# Nanobody variants against a Gilvimarinus nuclear transport factor 2 family protein

Target, a nuclear transport factor 2 family protein from Gilvimarinus: MPYFINRYTVAAVLFWLSSSVLAAPLETLIEGQTRAYNNHDVDAYSGYFHPDIEVYNYPDHPITAGHGALVEATSKTFKERKPQAVVENIMVLGDKAVTLEKASFNAGGMRRTAKIIKIYQFQDGLIRRMTFMN

Starting nanobody, numbered sequentially along the chain: QLQLQESGPGLVKPSETLSLTCTVSGGSIINPLYLWSWIRQPPGKGLEWIGHILYDGITKYNPSLKNRVTISVDTSKNQFSLKLSSVTAADTAVYYCARFSARRREIDSRGQGTLVTVSS

Co-folded model of the target and the binder:
């Protein structure tokens, strides 16, 4: 079980709850991060990421490493690309999640759309690794 | 020290809306690592998760209650709330507000609970 279950009475609720309830915390965090992304709110967005965040293009081509580099890259992307993302599906397994997203953004002087898969790994409630696959 | 306190009517008539507020003191509700949660325990039964809210308004609800539940947050009052519509006797339970820690993946604080009885 990837979640630590407290022995207190309230914590016992989590032992026999459905898989959708166990996934709900990470789903909520991903949705919150997506809302900050869609608002182009760099401070709120960056608050979802671990200090040692690593971002990759699938399978393992590095894009960004470290929280400071993430903030800088995000600020530029929000200003230049005006991105929007809609999460169409989320699958959660332990501390990992995979999303299918419909993205739109400015590129090459036009508004582009694409479907992407994001692979998330959480550590201490924060996104530690994020991999893009398209 | 973080404290959570439920408040609201203890008696609700069938078909009406159950409404509860949780007041958070000793800490800020504005934190992306906490999910502000409602749970309940009907008499003689196990605990049931109702749903939770992130400070910015993102909610997740138990699918069995989804169409009757609204959870909201008022960050200026450091409060979050539950509305459960169209209640029946089956909604009689002790209702708790709680803080779920994303870091620890567990509830790390809760209120004392408040009994809500649905009765004519």
């Amino acid at each position: 079980m990837p979640y630590f279950i407290n022995r207190y009475t309230v914590a016992a609720v989590l032992f026999w709850l459905s898989s959708s309830v166990l996934a709900a915390p990470l789903e909520t965090l991903i949705e919150g991060q997506t809302r900050a992304y869609n608002n182009h709110d760099v401070d709120a967005y960056s608050g979802y990421f671990h200090p040692d965040i690593e971002v990759y293009n699938y399978p393992d081509h590095p894009i960004t490493a470290g929280h400071g580099a993430l903030v800088e890259a995000t600020s530029k992307t929000f200003k230049e690309r005006k991105p929007q993302a809609v999460v169409e599906n989320i699958m959660v397994l332990g501390d990992k999640a995979v999303t299918l997203e419909k993205a739109s953004f400015n590129a090459g002087g036009m508004r582009r759309t694409a479907k992407i898969i994001k692979i998330y790994q959480f550590q201490d409630g924060l996104i530690r690794r994020m991999t893009f696959m398209n | 020290q973080l404290q959570l306190q439920e408040s609201g009517p203890g008696l609700v008539k069938p078909s009406e809306t159950l409404s509860l507020t949780c007041t958070v003191s000793g800490g800020s509700i504005i934190n992306p690592l906490y999910l502000w949660s409602w749970i309940r325990q009907p008499p003689g039964k196990g605990l049931e998760w109702i749903g939770h809210i992130l400070y910015d308004g993102i909610t997740k609800y138990n699918p069995s209650l989804k169409n009757r539940v609204t959870i909201s947050v008022d960050t200026s009052k450091n409060q979050f709330s539950l509305k459960l519509s169209s209640v029946t006797a089956a909604d009689t339970a002790v209702y708790y507000c709680a803080r779920f820690s994303a870091r620890r993946r567990e509830i790390d604080s809760r209120g004392q609970g408040t009994l809500v009885t649905v009765s004519s």

All structures and effects on binding here are computational predictions, not measurements.

## Design 1

The binder swaps D56->N and R105->Y are predicted to make binding far worse. In the starting design, which serves as the template, D56 in CDR2 makes a backbone hydrogen bond to target R35, and R105 in CDR3 rests against target D95. The variant has no reliable pose, so the template stays.

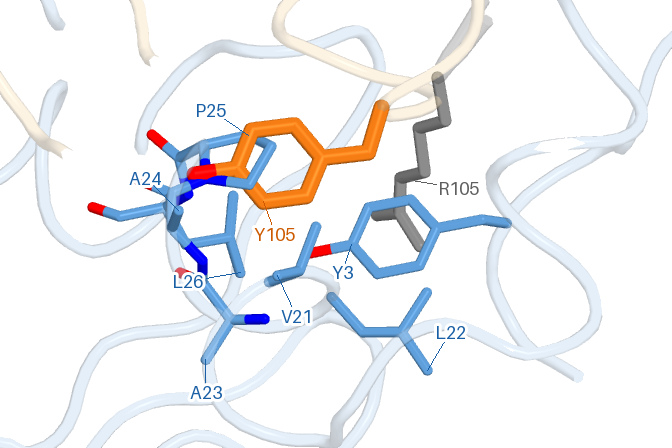
R105->Y overlaid on the template's pose near target V21 to L26, with the old side chain gray, the new one orange and target residues blue. In every panel, a dashed line is a polar contact in that particular model; the discussion ignores those that don't recur across predictions.

## Design 2

With D56->S and R105->G, predicted affinity falls sharply. The same contacts with target R35 and D95 are at stake, and again the placement is uncertain. Both designs remove a positive charge beside acidic D95, a plausible cost that neither isolates.

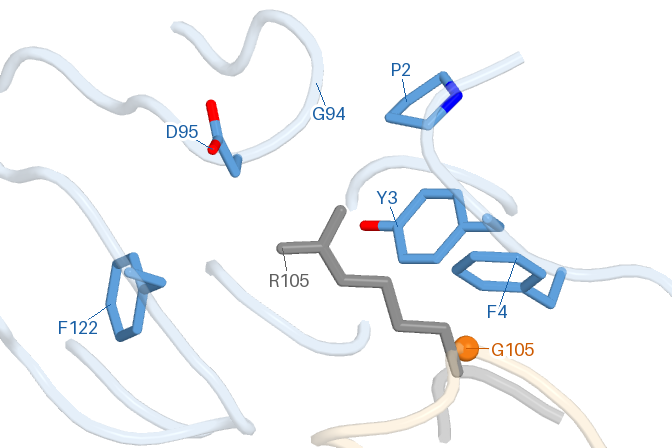
R105->G overlaid on the template's pose near target G94, D95 and F122.

## Design 3

P32->G, in CDR1, greatly reduces predicted binding. The proline lies against target Y48, while the glycine variant cannot be placed with confidence. Glycine offers the aromatic ring no side chain and may also loosen the loop.

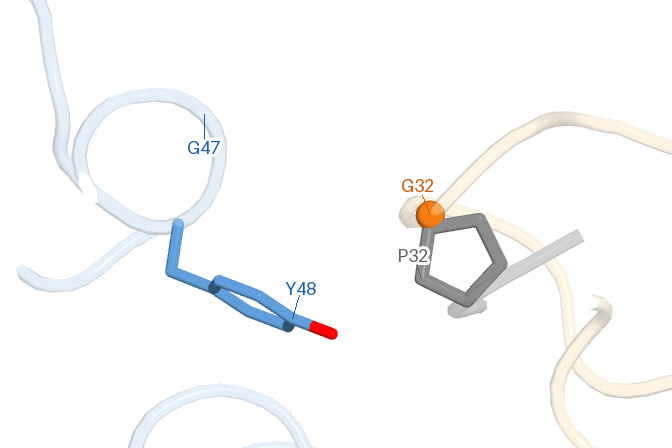
P32->G beside target G47 and Y48.

## Design 4

The F100->Y design is predicted to bind better and becomes the template. Either ring at this CDR3 position sits against target P25, while binder framework residue L47 loses its contact with target V13. Tyrosine preserves the aromatic packing and adds a hydroxyl, but the contacts do not explain the gain.

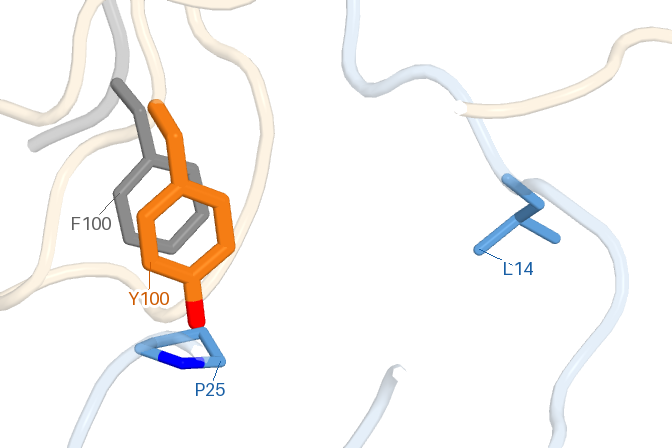
F100->Y beside target L14 and P25.

## Design 5

After L54->F and R103->H, predicted binding is much weaker. In the template, L54 in CDR2 meets T28 on a target helix, and R103 in CDR3 meets target loop residue D124. No dependable pose emerges. Phenylalanine may crowd the helix, or the shorter, mostly neutral histidine may suit aspartate less well.

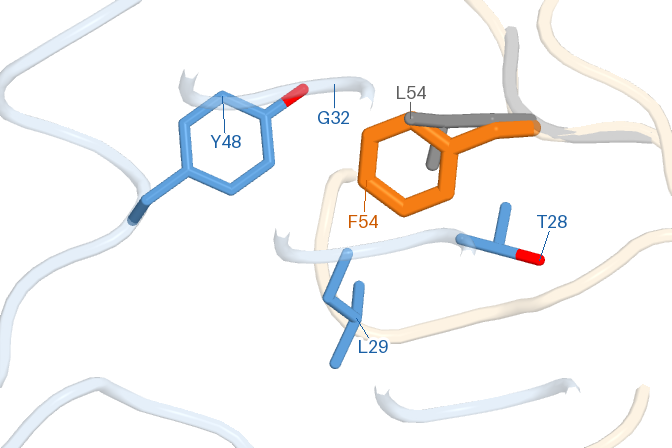
L54->F overlaid on the template's pose near target T28, L29, G32 and Y48.

## Design 6

L35->D with L54->D lowers predicted affinity steeply. Both leucines cover target T28, and L35 in CDR1 also touches target P25. The variant has no trustworthy placement, perhaps because burying carboxylates against this uncharged patch is costly.

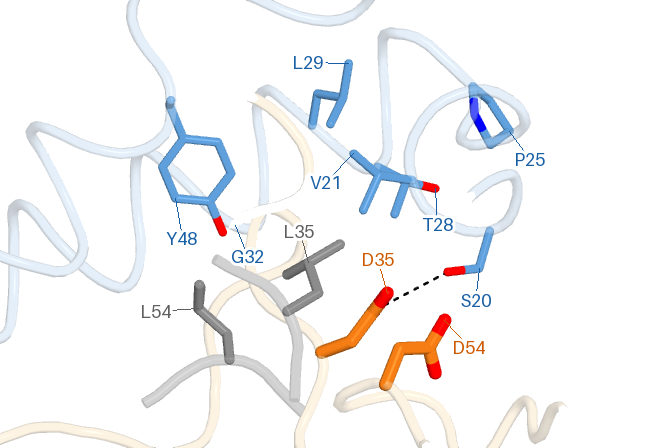
L35->D and L54->D near target P25, T28 and L29.

## Design 7

The design with D56->W and I58->L is predicted to bind far worse. In the template's CDR2, I58 lies against target E31 and R35, next to the backbone hydrogen bond of D56. The new contacts cannot be read reliably. Tryptophan's bulk or leucine's different branching could upset the fit.

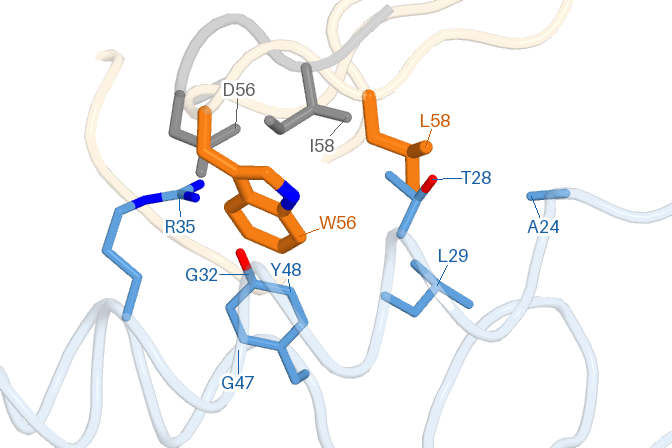
D56->W and I58->L near target T28, G32, R35 and Y48.

## Design 8

A102->V, in CDR3, reduces predicted binding. Alanine only grazes target L29, D124 and G125, whereas valine presses against L29 and G125 and the binder moves. The larger side chain may gain its contacts at the expense of the overall fit.

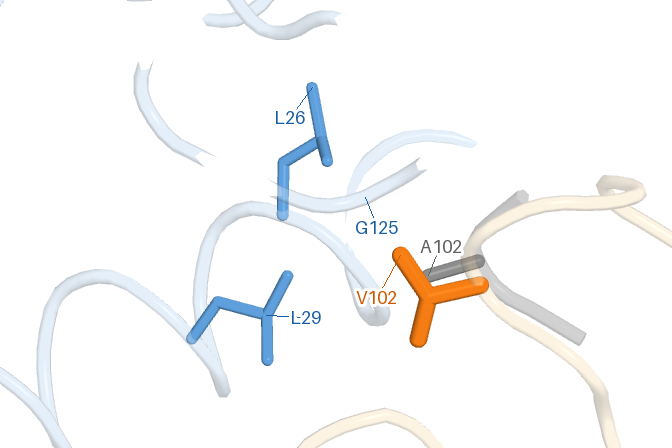
A102->V beside target L26, L29 and G125.

## Design 9

When D56->Q accompanies A102->V, predicted affinity falls below the template's. Q56 keeps the backbone hydrogen bond to target R35 and adds both packing and a hydrogen bond with target Y48. V102 again meets target L29 and G125. The added contacts apparently do not make up for the valine.

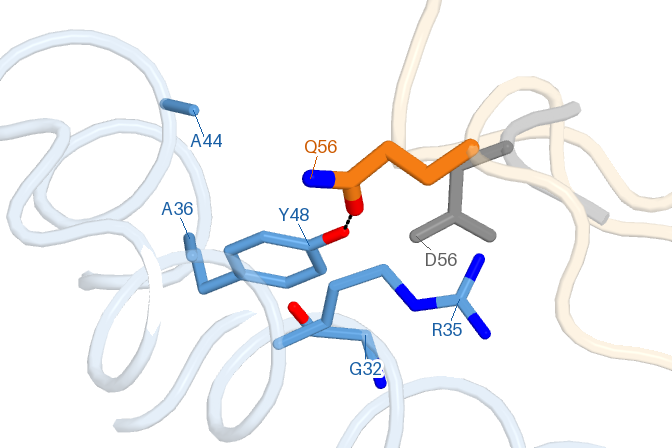
D56->Q near target R35 and Y48.

## Design 10

L35->Y and R103->Y bring a large drop in predicted affinity. They replace the leucine on target P25 and T28 and the arginine on target D124, leaving the pose unresolved. Crowding at the helix and loss of charge pairing are both possible causes.

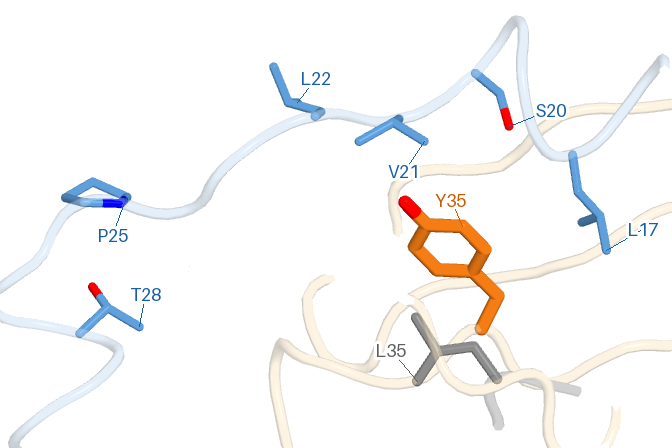
L35->Y near target V21, P25 and T28.

## Design 11

With D56->S and I58->V, predicted binding is improved, and both swaps enter the template. S56 retains the backbone hydrogen bond to target R35, which needs no acidic side chain. V58 keeps isoleucine's contacts with target E31 and R35 and adds G32. The binder resettles, bringing its L54 against target L29.

Smaller side chains may let CDR2 sit closer to the helix, although neither swap can be credited alone. Since serine is tolerated here, R105->G becomes the likelier culprit in design 2.

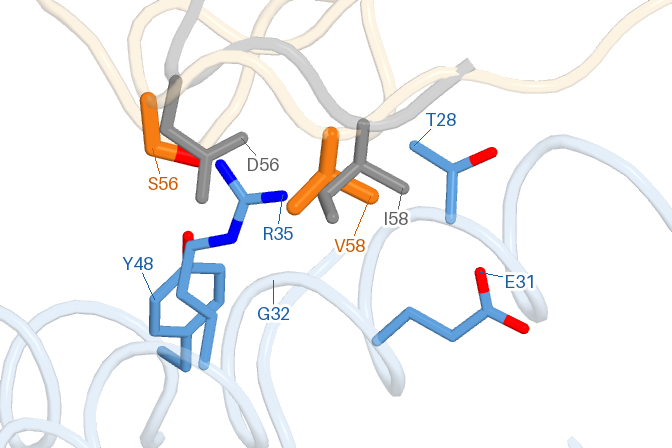
I58->V and D56->S near target E31, G32 and R35.

## Design 12

The pair L54->M and R105->N is predicted to weaken binding greatly. In the template, L54 lies on target T28 and L29, while R105 only brushes target D95. With no credible pose for the variant, the effects of a more flexible methionine and a lost charge cannot be separated.

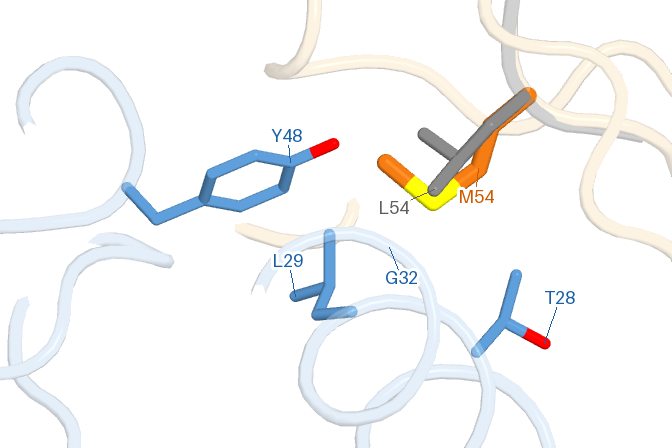
L54->M overlaid on the template's pose near target T28, L29, G32 and Y48.

## Design 13

P32->V and G57->S raise predicted affinity, and the template takes on both. Valine, like proline, offers a nonpolar surface to target Y48. Serine in CDR2, like glycine, hardly reaches target R35. The pose adjusts and binder L54 leaves target L29. These contacts reveal neither the cause of the gain nor which swap supplies it.

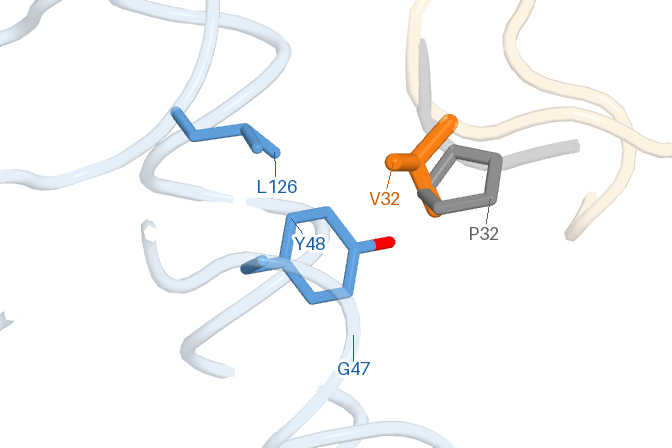
P32->V beside target G47, Y48 and L126.

## Design 14

The V58->Y design is predicted to bind much worse. Valine fits against target E31, G32 and R35, whereas tyrosine meets T28 and E31 in a displaced pose. Binder V32 gains target A44 and G47, and binder I39 gains target L14. However, binder K60 loses its salt bridge to target E31, and binder L33 and R103 part from target G125 and D124, respectively. The ring is probably too large, pushing the binder away from more useful contacts.

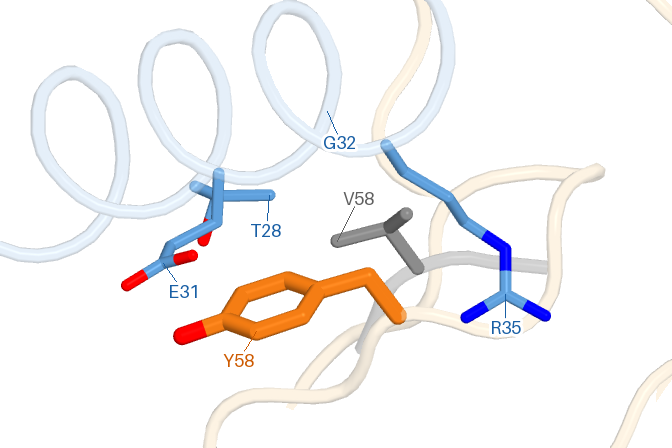
V58->Y beside target T28, E31, G32 and R35.

## Design 15

With S57->A and Y100->F, predicted binding is strongly reduced. The template's S57 only skims target R35, while Y100 rests on target F15 and P25. The variant's placement is uncertain. Design 4 suggests that losing the hydroxyl matters, but the alanine may contribute too.

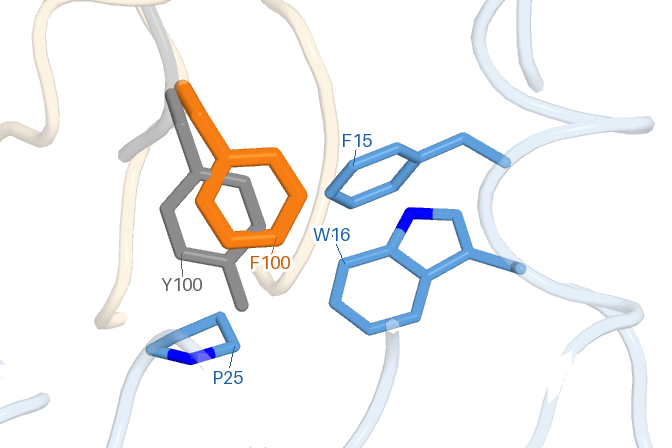
Y100->F overlaid on the template's pose near target F15, W16 and P25.

## Design 16

R105->G alone cuts predicted affinity sharply. Arginine makes only marginal contact with target D95, yet without it no reliable pose remains. That contact hardly explains the loss. Longer-range charge attraction or an influence on CDR3's shape might.

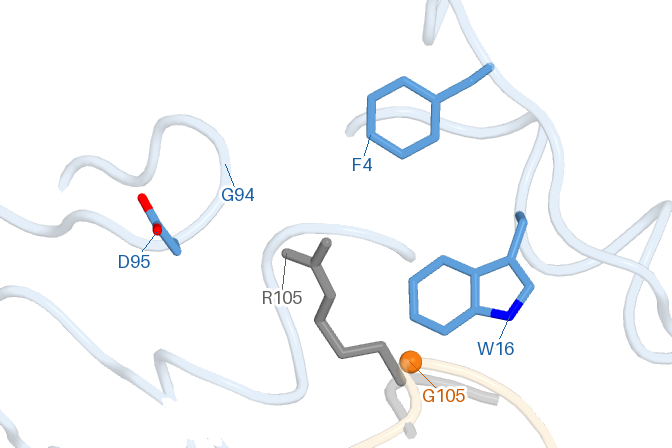
R105->G overlaid on the template's pose near target F4, W16, G94 and D95.

## Design 17

V32->S and A102->R give a design predicted to bind far worse, so the template stands. Serine replaces the nonpolar contact with target Y48, and arginine adds bulk where alanine just reaches target L29, D124 and G125. The pose is unresolved, and designs 3 and 8 suggest that either swap could hurt.

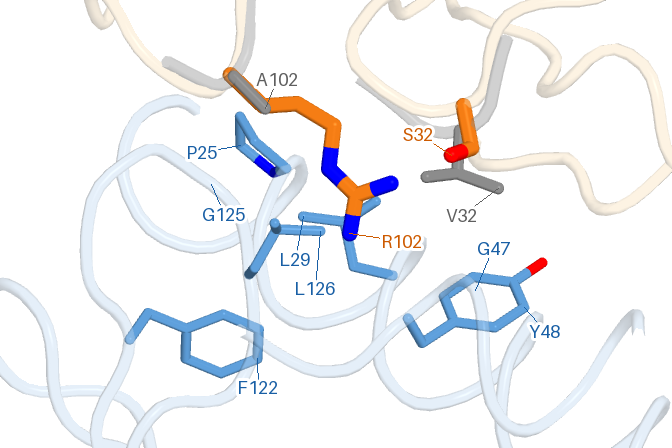
V32->S and A102->R near target L29, Y48 and G125.

## The resulting design

The best overall is design 13: QLQLQESGPGLVKPSETLSLTCTVSGGSIINVLYLWSWIRQPPGKGLEWIGHILYSSVTKYNPSLKNRVTISVDTSKNQFSLKLSSVTAADTAVYYCARYSARRREIDSRGQGTLVTVSS

It carries P32->V, D56->S, G57->S, I58->V and F100->Y. It is predicted to bind far better than the start, with a confidently modelled interface.

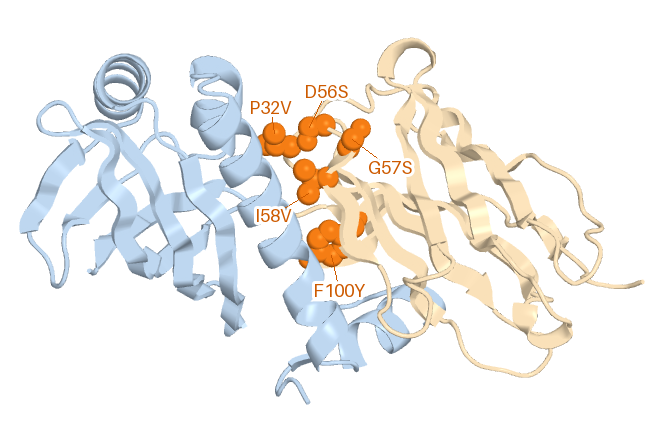
The final complex, with the target pale blue, the binder pale orange and side chains that differ from the start as orange spheres.

## What the target wants

The predictions favor a close fit along the target's helical stretch from A24 to R35. On the binder, that means leucines at 35 and 54 over target T28, tyrosine at 100 against target F15 and P25, and compact S56 and V58 beside target R35. Binder position 32 does best with a small nonpolar side chain against target Y48.

Unvaried binder residues complete the modelled interface. H52 hydrogen bonds to target T28, K60 forms salt bridges with target E27 and E31, and L33 covers target G125 and L126. Framework L47 and W49 meet hydrophobic target residues including L14, F15 and V21.

The predictions also favor keeping binder R105 despite its slight contact and, less certainly, R103 beside target D124. They disfavor glycine at 32 or 105, a large ring at 58 and added bulk at 102. Acidic or aromatic replacements for L35 and L54 also look unfavorable, though they appear only in paired swaps. Extra contacts do not necessarily raise predicted affinity, especially when a larger side chain displaces the binder.